The target was a BrnT family toxin from an Omnitrophica bacterium.

Target sequence: MRIKGFDWNRWNIEHIDRHSVTPQEVEEACYNQPISRKTKNGLYIVYGQTDAGRYLFIVVRYNPQGIVYVITARIMTKKEQIYYHKRR

Starting nanobody, numbered sequentially along the chain: QVQLQESGGGLVQPGGSLRLSCAASGSTSNIAIEGWYRQDPGKGRELVALITKSGALVYAGSVKGRFTISRDNAKNTVYLEMSSLKPEDTAVYYCNAFVRIAEEVFEDFWGQGTQVTVSS

Folding the sequences together gives this model.
């Protein structure tokens, strides 16, 4: 998956704001040694770290044009951090 | 349920500065995002800047580095500080509140608009 840009709107900005995650942090994590996998429903999970070192779990809808729609973003669980380190 | 009052618009020369204010009153506790939009005649409103409840900031690319959005929670007022103004910044500027009325249901509230004109 190659990300060329992000489709931000007030709905997805508000959603991640409830998890104390900013659009800038999501973008940082998507470009900082990310690991991604496709789900059974055709979405992508992105694991990455922000510039400040926060571990983010990000769910996106991927567009073939390279624009992602962020569905949700939160801090990784401990198990997810182990997964991330093993595969990065 | 939310009333928004803009102020601070006017005529300014290129390279000048203005500060817009948006005072909110009424039922303000469920405001999730506040922001500024602008509109040219005959066109839709375009995003200028947002500030979220947690304090996250989002800017349109065309204003990044020149405009600053901030909020004074004690005054229920959001500000847009505009510097290095260009003729293309000429527009009616609208304050917006994006208010949560139910779990995934939001309602927009708008101010009356304030004119900003950048002309030599």
């Amino acid at each position: 998956m190659r990300i060329k840009g992000f489709d931000w709107n007030r709905w997805n900005i508000e959603h991640i704001d409830r998890h104390s995650v900013t659009p800038q942090e999501v973008e940082e994590a998507c470009y900082n040694q990310p690991i991604s996998r496709k789900t059974k429903n055709g979405l992508y999970i992105v694991y990455g770290q922000t510039d400040a070192g926060r571990y983010l779990f990000i769910v996106v809808r991927y567009n073939p044009q390279g624009i992602v729609y962020v569905i949700t973003a939160r801090i990784m669980t401990k198990k997810e951090q182990i997964y991330y380190h093993k595969r990065r | 349920q939310v009333q928004l009052q803009e102020s601070g618009g006017g005529l300014v020369q290129p390279g000048g500065s203005l500060r817009l204010s948006c005072a909110a009153s009424g039922s303000t506790s469920n405001i999730a995002i506040e922001g500024w939009y602008r509109q040219d005649p005959g066109k839709g409103r375009e995003l200028v800047a947002l500030i979220t409840k947690s304090g996250a900031l989002v800017y349109a690319g065309s204003v990044k580095g020149r405009f600053t959005i901030s909020r004074d929670n004690a005054k229920n007022t959001v500000y847009l500080e505009m510097s290095s103004l260009k003729p293309e910044d000429t527009a009616v500027y609208y304050c917006n509140a994006f208010v949560r009325i139910a779990e995934e249901v939001f309602e927009d509230f708008w101010g009356q608009g304030t004119q900003v004109t950048v002309s030599s």

The structures and effects described here are predictions from a structural model, and none has been verified by measurement.

The first candidate, S54R/A56R/D108M, was predicted to be far less potent at binding the target than the starting design, our initial reference. In that reference, CDR2 residues S54 and A56 hydrogen-bonded to target D17 and rested on target T22, respectively, while D108 in CDR3 formed a salt bridge with target R10. The candidate could not be placed reliably. Two bulky arginines may have crowded CDR2, and methionine could not replace the lost charge.

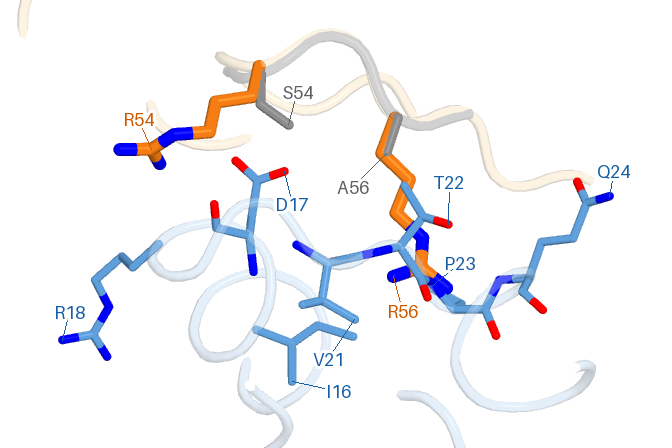
S54R/A56R laid onto the earlier pose near target D17, R18 and T22, with old side chains gray, new ones orange and target residues blue. These views use one predicted model apiece and draw its polar contacts as dashes; a bond that most other predictions lack is treated as absent in the text.

When I33L/K53R/V58Y was introduced, predicted binding improved, and this became the reference. V58 in CDR2 had only grazed target I13 and P23, whereas tyrosine packed against both and reached target W8. In CDR1, L33 kept isoleucine's contacts with target R10 and E14 but not I13, and R53 stayed at the fringe of target D17. Binder L50 also settled against target R10 and I13, although hydrogen bonds from binder N96 and the S54 backbone were lost. Fuller coverage of a hydrophobic patch was a plausible cause, but the three edits were not separated.

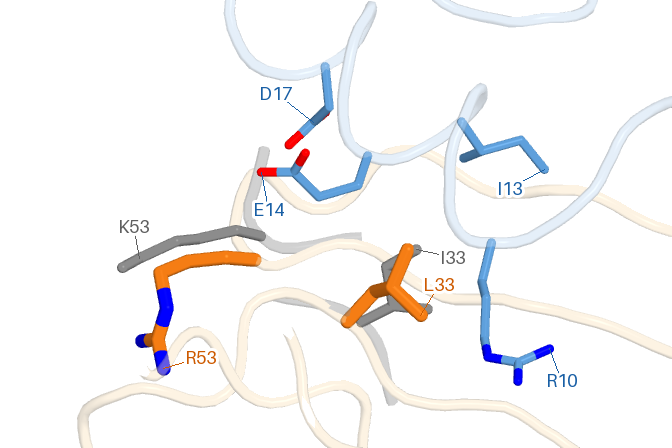
I33L/K53R with target R10, I13, E14 and D17.

For I101L, the model returned essentially unaltered binding, and the reference stayed. Neither isomer at this CDR3 position made lasting contact with the target.

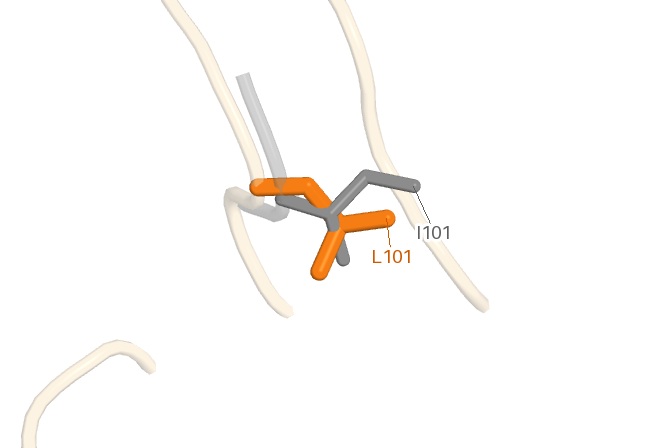
I101L, with no target residue close enough to draw.

Our calculations indicated that A32R/T52K/F98D strongly disfavored complex formation. In the reference, A32 in CDR1 lay against target E14, T52 in CDR2 hydrogen-bonded to target D17, and F98 in CDR3 covered target R10, W11 and E14. No dependable pose emerged. The new charges looked complementary on paper, but probably could not make up for a lost ring and a short, well-placed hydroxyl.

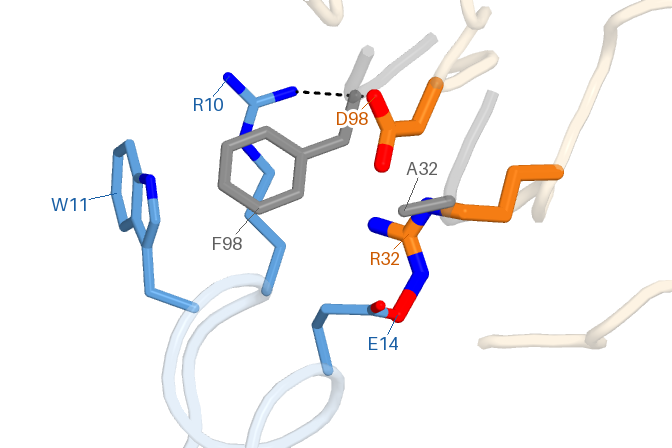
F98D and A32R with target R10, W11 and E14.

Once F98Y/F106K/D108R was introduced, the predicted interaction weakened sharply. The model found no convincing arrangement, so the new contacts were unknown. Tyrosine added a hydroxyl to the ring at 98, lysine removed the CDR3 ring that lay on target E14, and R108 reversed the charge facing target R10. Repulsion there was a reasonable suspect, though not an isolated one.

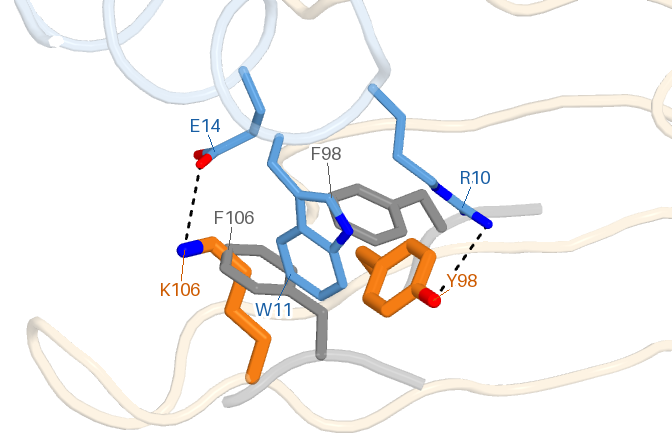
F98Y/F106K with target R10, W11 and E14.

A32S made no appreciable difference to computed binding and was not kept. Serine sat against target E14 as alanine had, and its hydroxyl found no new hydrogen bond to the target.

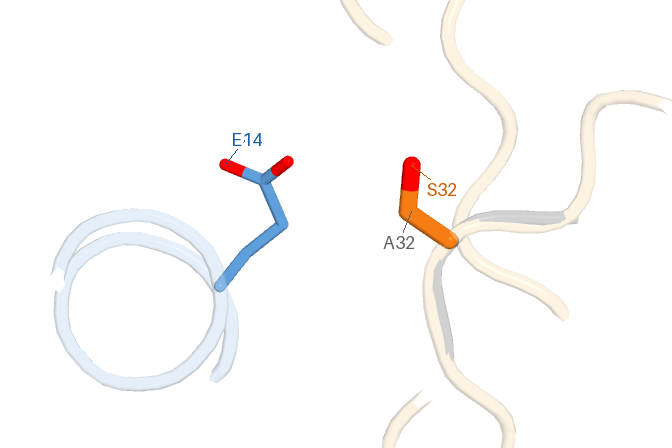
A32S beside target E14.

S54A/R100N/D108S rendered the binder much less potent in the prediction. A54 held target D17 through its backbone rather than a hydroxyl. In CDR3, N100 gave up arginine's salt bridge to target E14, and S108 offered target R10 a hydrogen bond in place of a salt bridge. Losing both ion pairs probably outweighed any relief from no longer having binder R100 near the like charge of target R18.

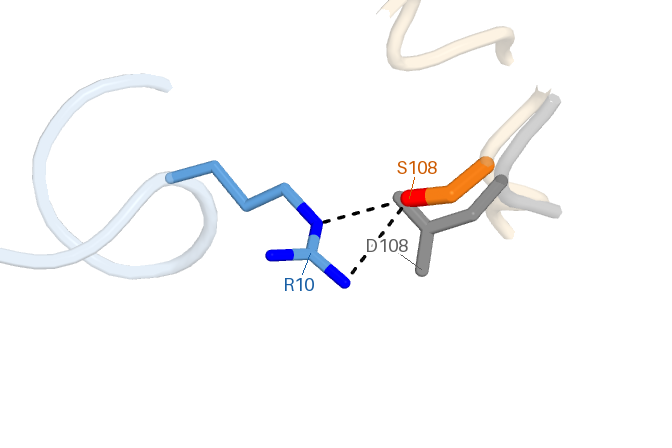
D108S beside target R10.

With T52I in the reference, modelled binding declined steeply. Isoleucine still packed against target D17 and even reached I13, but it could not make threonine's hydrogen bond. This single edit suggested that the carboxylate of D17 needed a polar partner more than the interface needed extra hydrophobic contact.

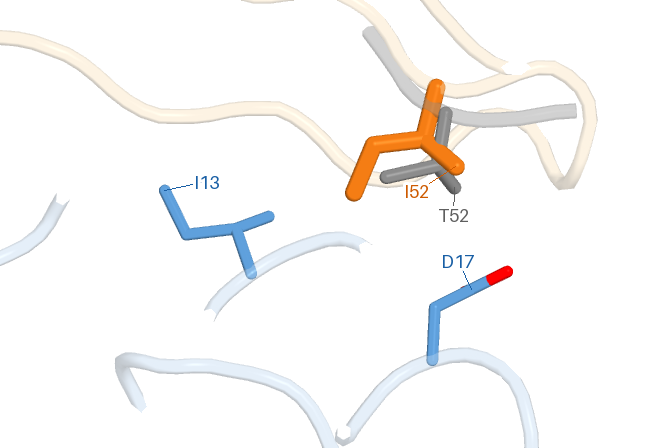
T52I with target I13 and D17.

The model gave improved binding for V105T, which was carried forward as the new reference. Neither valine nor threonine at this CDR3 position touched the target consistently, so the contacts did not explain the gain. An effect on the loop's conformation or solvation was conceivable.

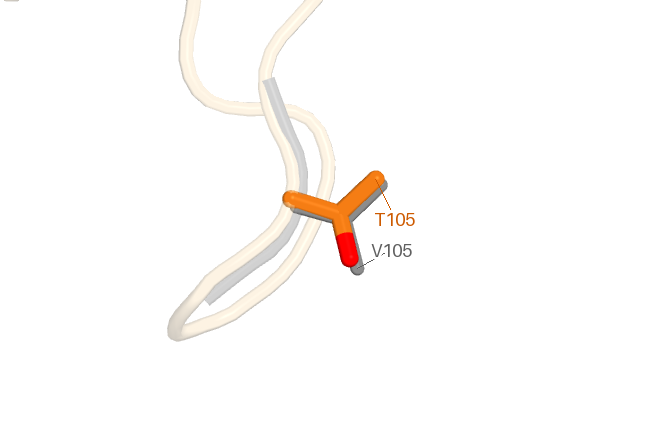
V105T, with no target residue close enough to draw.

By our calculations, L50N/Y58K/E104T heavily disfavored the complex. In the reference, L50 packed against target R10 and I13, Y58 covered target W8, I13 and P23, and E104 in CDR3 paired with target R18. The candidate had no reliable pose, plausibly because it made two hydrophobic contacts polar while also removing a salt bridge.

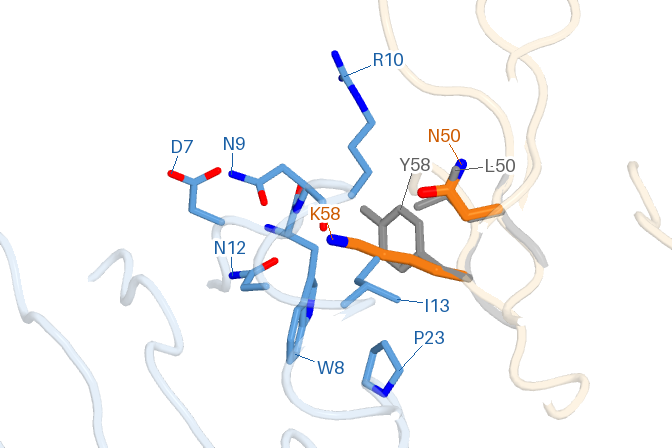
Y58K/L50N laid onto the earlier pose near target W8, R10, I13 and P23.

After Y58M/E104N/D108G went in, the computed interaction became much weaker. Methionine reached the same three target residues as tyrosine, but N104 and G108 only brushed target R18 and R10, their salt bridges gone. R10 also lost binder L50 and a hydrogen bond from framework Y37, while regaining one from binder N96. The missing acids seemed the likelier cause, although methionine was never tested alone.

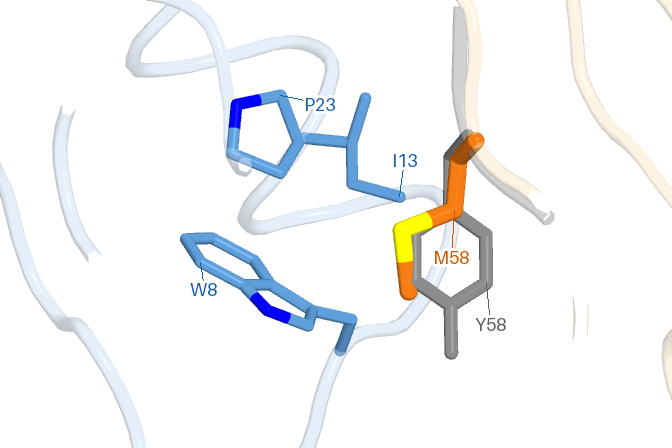
Y58M with target W8, I13 and P23.

Y58R made predicted binding far weaker. Arginine retained the contact with target W8 but left I13 and P23, and binder L50 and Y37 lost their target contacts too. A flexible, charged chain apparently could not substitute for the ring on this nonpolar patch.

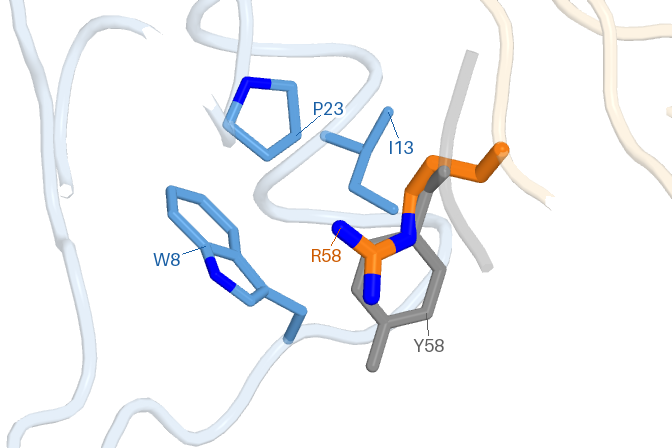
Y58R with target W8, I13 and P23.

F98M/F106I/D108I left the binder far less potent according to the model. It adopted a different pose, with these three CDR3 residues against target K4 through D7 and I67 instead of R10, W11 and E14. Removing two rings and an acid together presumably left too little to hold the original site, and the new contacts were no substitute.

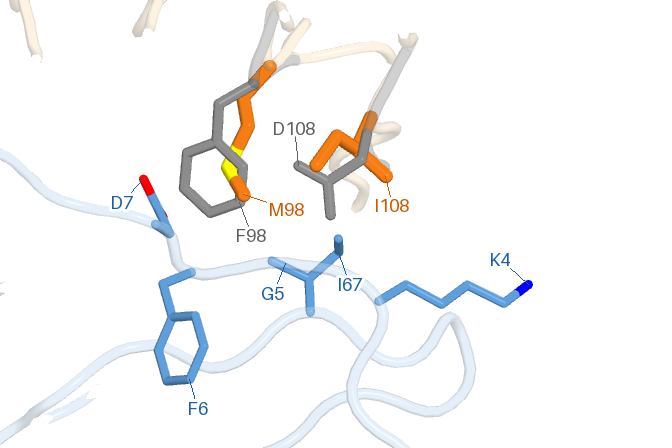
F98M and D108I near target K4, F6, D7 and I67, with the old binder laid onto the new pose.

When L33I/R53K/Y58V was introduced, modelled binding declined. This restored the starting residues at all three positions while keeping T105. I33 regained target I13, and the hydrogen bonds from binder N96 and the S54 backbone returned. However, V58 lost target W8 and only skimmed I13 and P23, and binder L50 and Y37 disengaged. The result supported the earlier triple edit as a set.

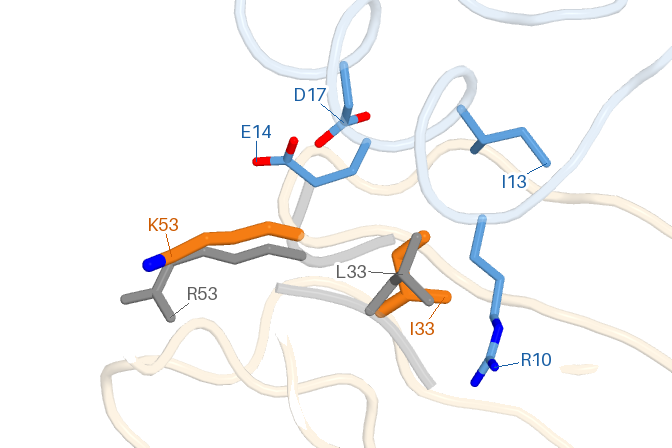
L33I/R53K with target R10, I13, E14 and D17.

For R53H/S54T/F98R, the model reported severely impaired binding. No trustworthy pose was available to inspect. R53 had been marginal, and threonine preserved a hydroxyl at 54, where serine had bonded to target D17. The most drastic change was arguably R98, which replaced a ring with a positive charge beside target R10, though its share of the loss was unknown.

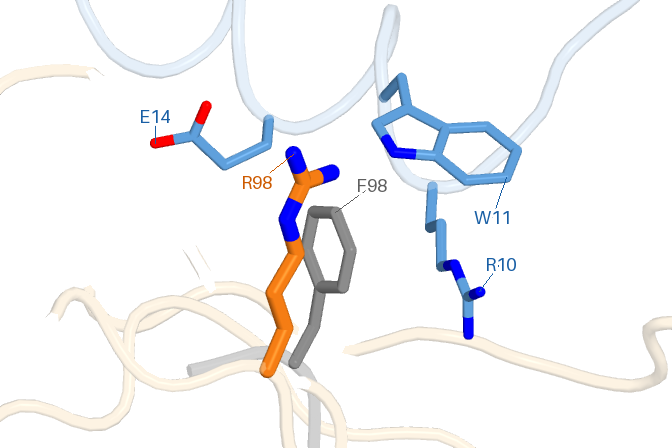
F98R with target R10, W11 and E14.

Our calculations showed T52P disfavoring complex formation. Proline stayed against target D17 but, like isoleucine, had no hydroxyl to offer it. The predicted penalty was smaller than with isoleucine, perhaps because proline was more compact, and both results pointed to the hydrogen bond.

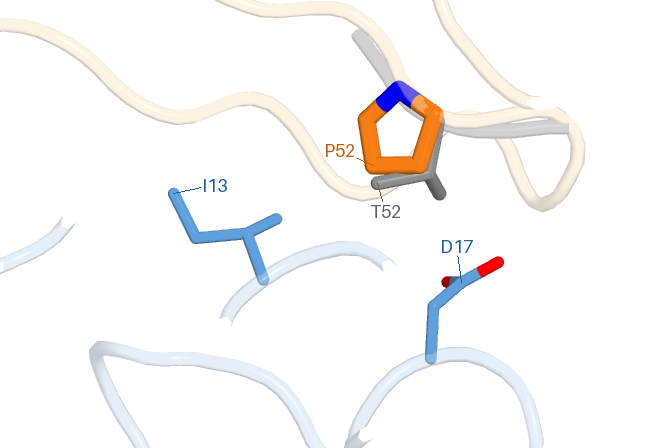
T52P with target I13 and D17.

Once F98M was introduced alone, the predicted interaction weakened. Methionine still touched target R10, W11 and E14, so this edit was not by itself enough to move the binder to another site. Around it, the Y37 hydrogen bond and L50's contact with target I13 gave way to hydrogen bonds from binder N96 and the S54 backbone. A flat, rigid ring probably fitted against the target's arginine and tryptophan better than a flexible chain did.

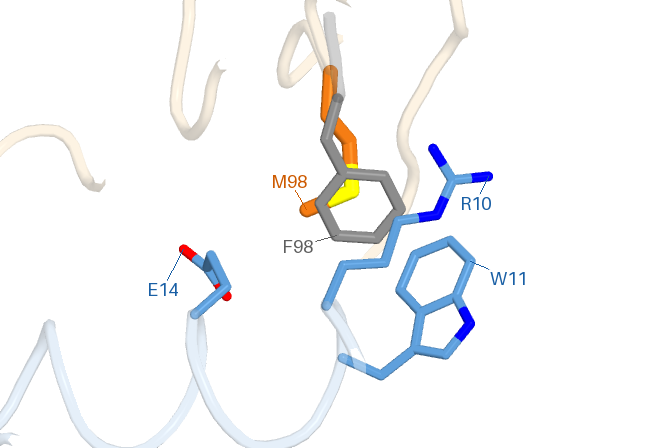
F98M with target R10, W11 and E14.

L33D/T52V/L57I made computed binding much weaker. D33 gained a salt bridge to target R10, but also sat close to the like charge of target E14, which lost its contacts with binder F98 and R100. V52 could not hydrogen-bond to target D17, and I57 in CDR2 lost leucine's slight touch on target P23. The new ion pair evidently did not pay for the combined disruption.

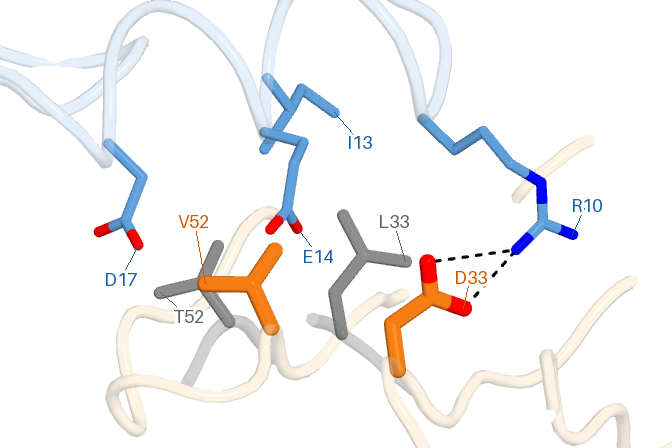
L33D/T52V with target R10, I13, E14 and D17.

A32H/L50G/F98G was predicted to render the binder far less potent, and it could not be positioned with any certainty. The glycines removed two side chains that had packed around target R10, while histidine added bulk where A32 had just reached target E14. Hollowing out the interface was the most natural explanation.

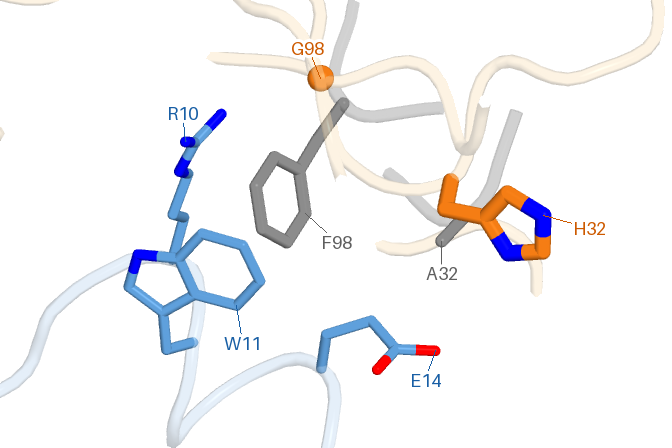
F98G and A32H with target R10, W11 and E14.

The best design overall carried I33L/K53R/V58Y/V105T. It was predicted to bind far better than the starting nanobody, with a confidently modelled interface.

Final sequence: QVQLQESGGGLVQPGGSLRLSCAASGSTSNIALEGWYRQDPGKGRELVALITRSGALYYAGSVKGRFTISRDNAKNTVYLEMSSLKPEDTAVYYCNAFVRIAEETFEDFWGQGTQVTVSS

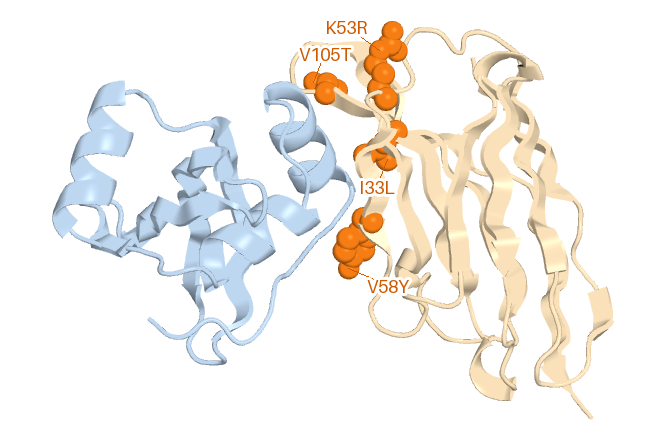
The final complex, with the target pale blue, the binder pale orange and side chains that differ from the start shown as orange spheres.

Taken together, the predictions favored a binder that covered the helical face bearing target R10, W11, I13, E14 and D17 with well-fitted nonpolar side chains and supplied polar partners around them. Single edits gave the clearest support to three binder positions: a small hydrogen-bonding residue at 52 for target D17, phenylalanine at 98 against target R10, W11 and E14, and tyrosine at 58 over target W8, I13 and P23.

Evidence for the rest came mainly from combined edits. It favored leucines at 33 and 50, a ring at 106, small residues at 54 and 56, and salt bridges from binder D108, R100 and E104 to target R10, E14 and R18, respectively. Threonine was preferred at 105 for reasons the contacts did not reveal, while conservative changes at 32 and 101 were neutral. The changes to avoid were those that removed the hydroxyl at 52, traded the rings at 58 or 98 for flexible or charged chains, or stripped the acids facing the target's arginines.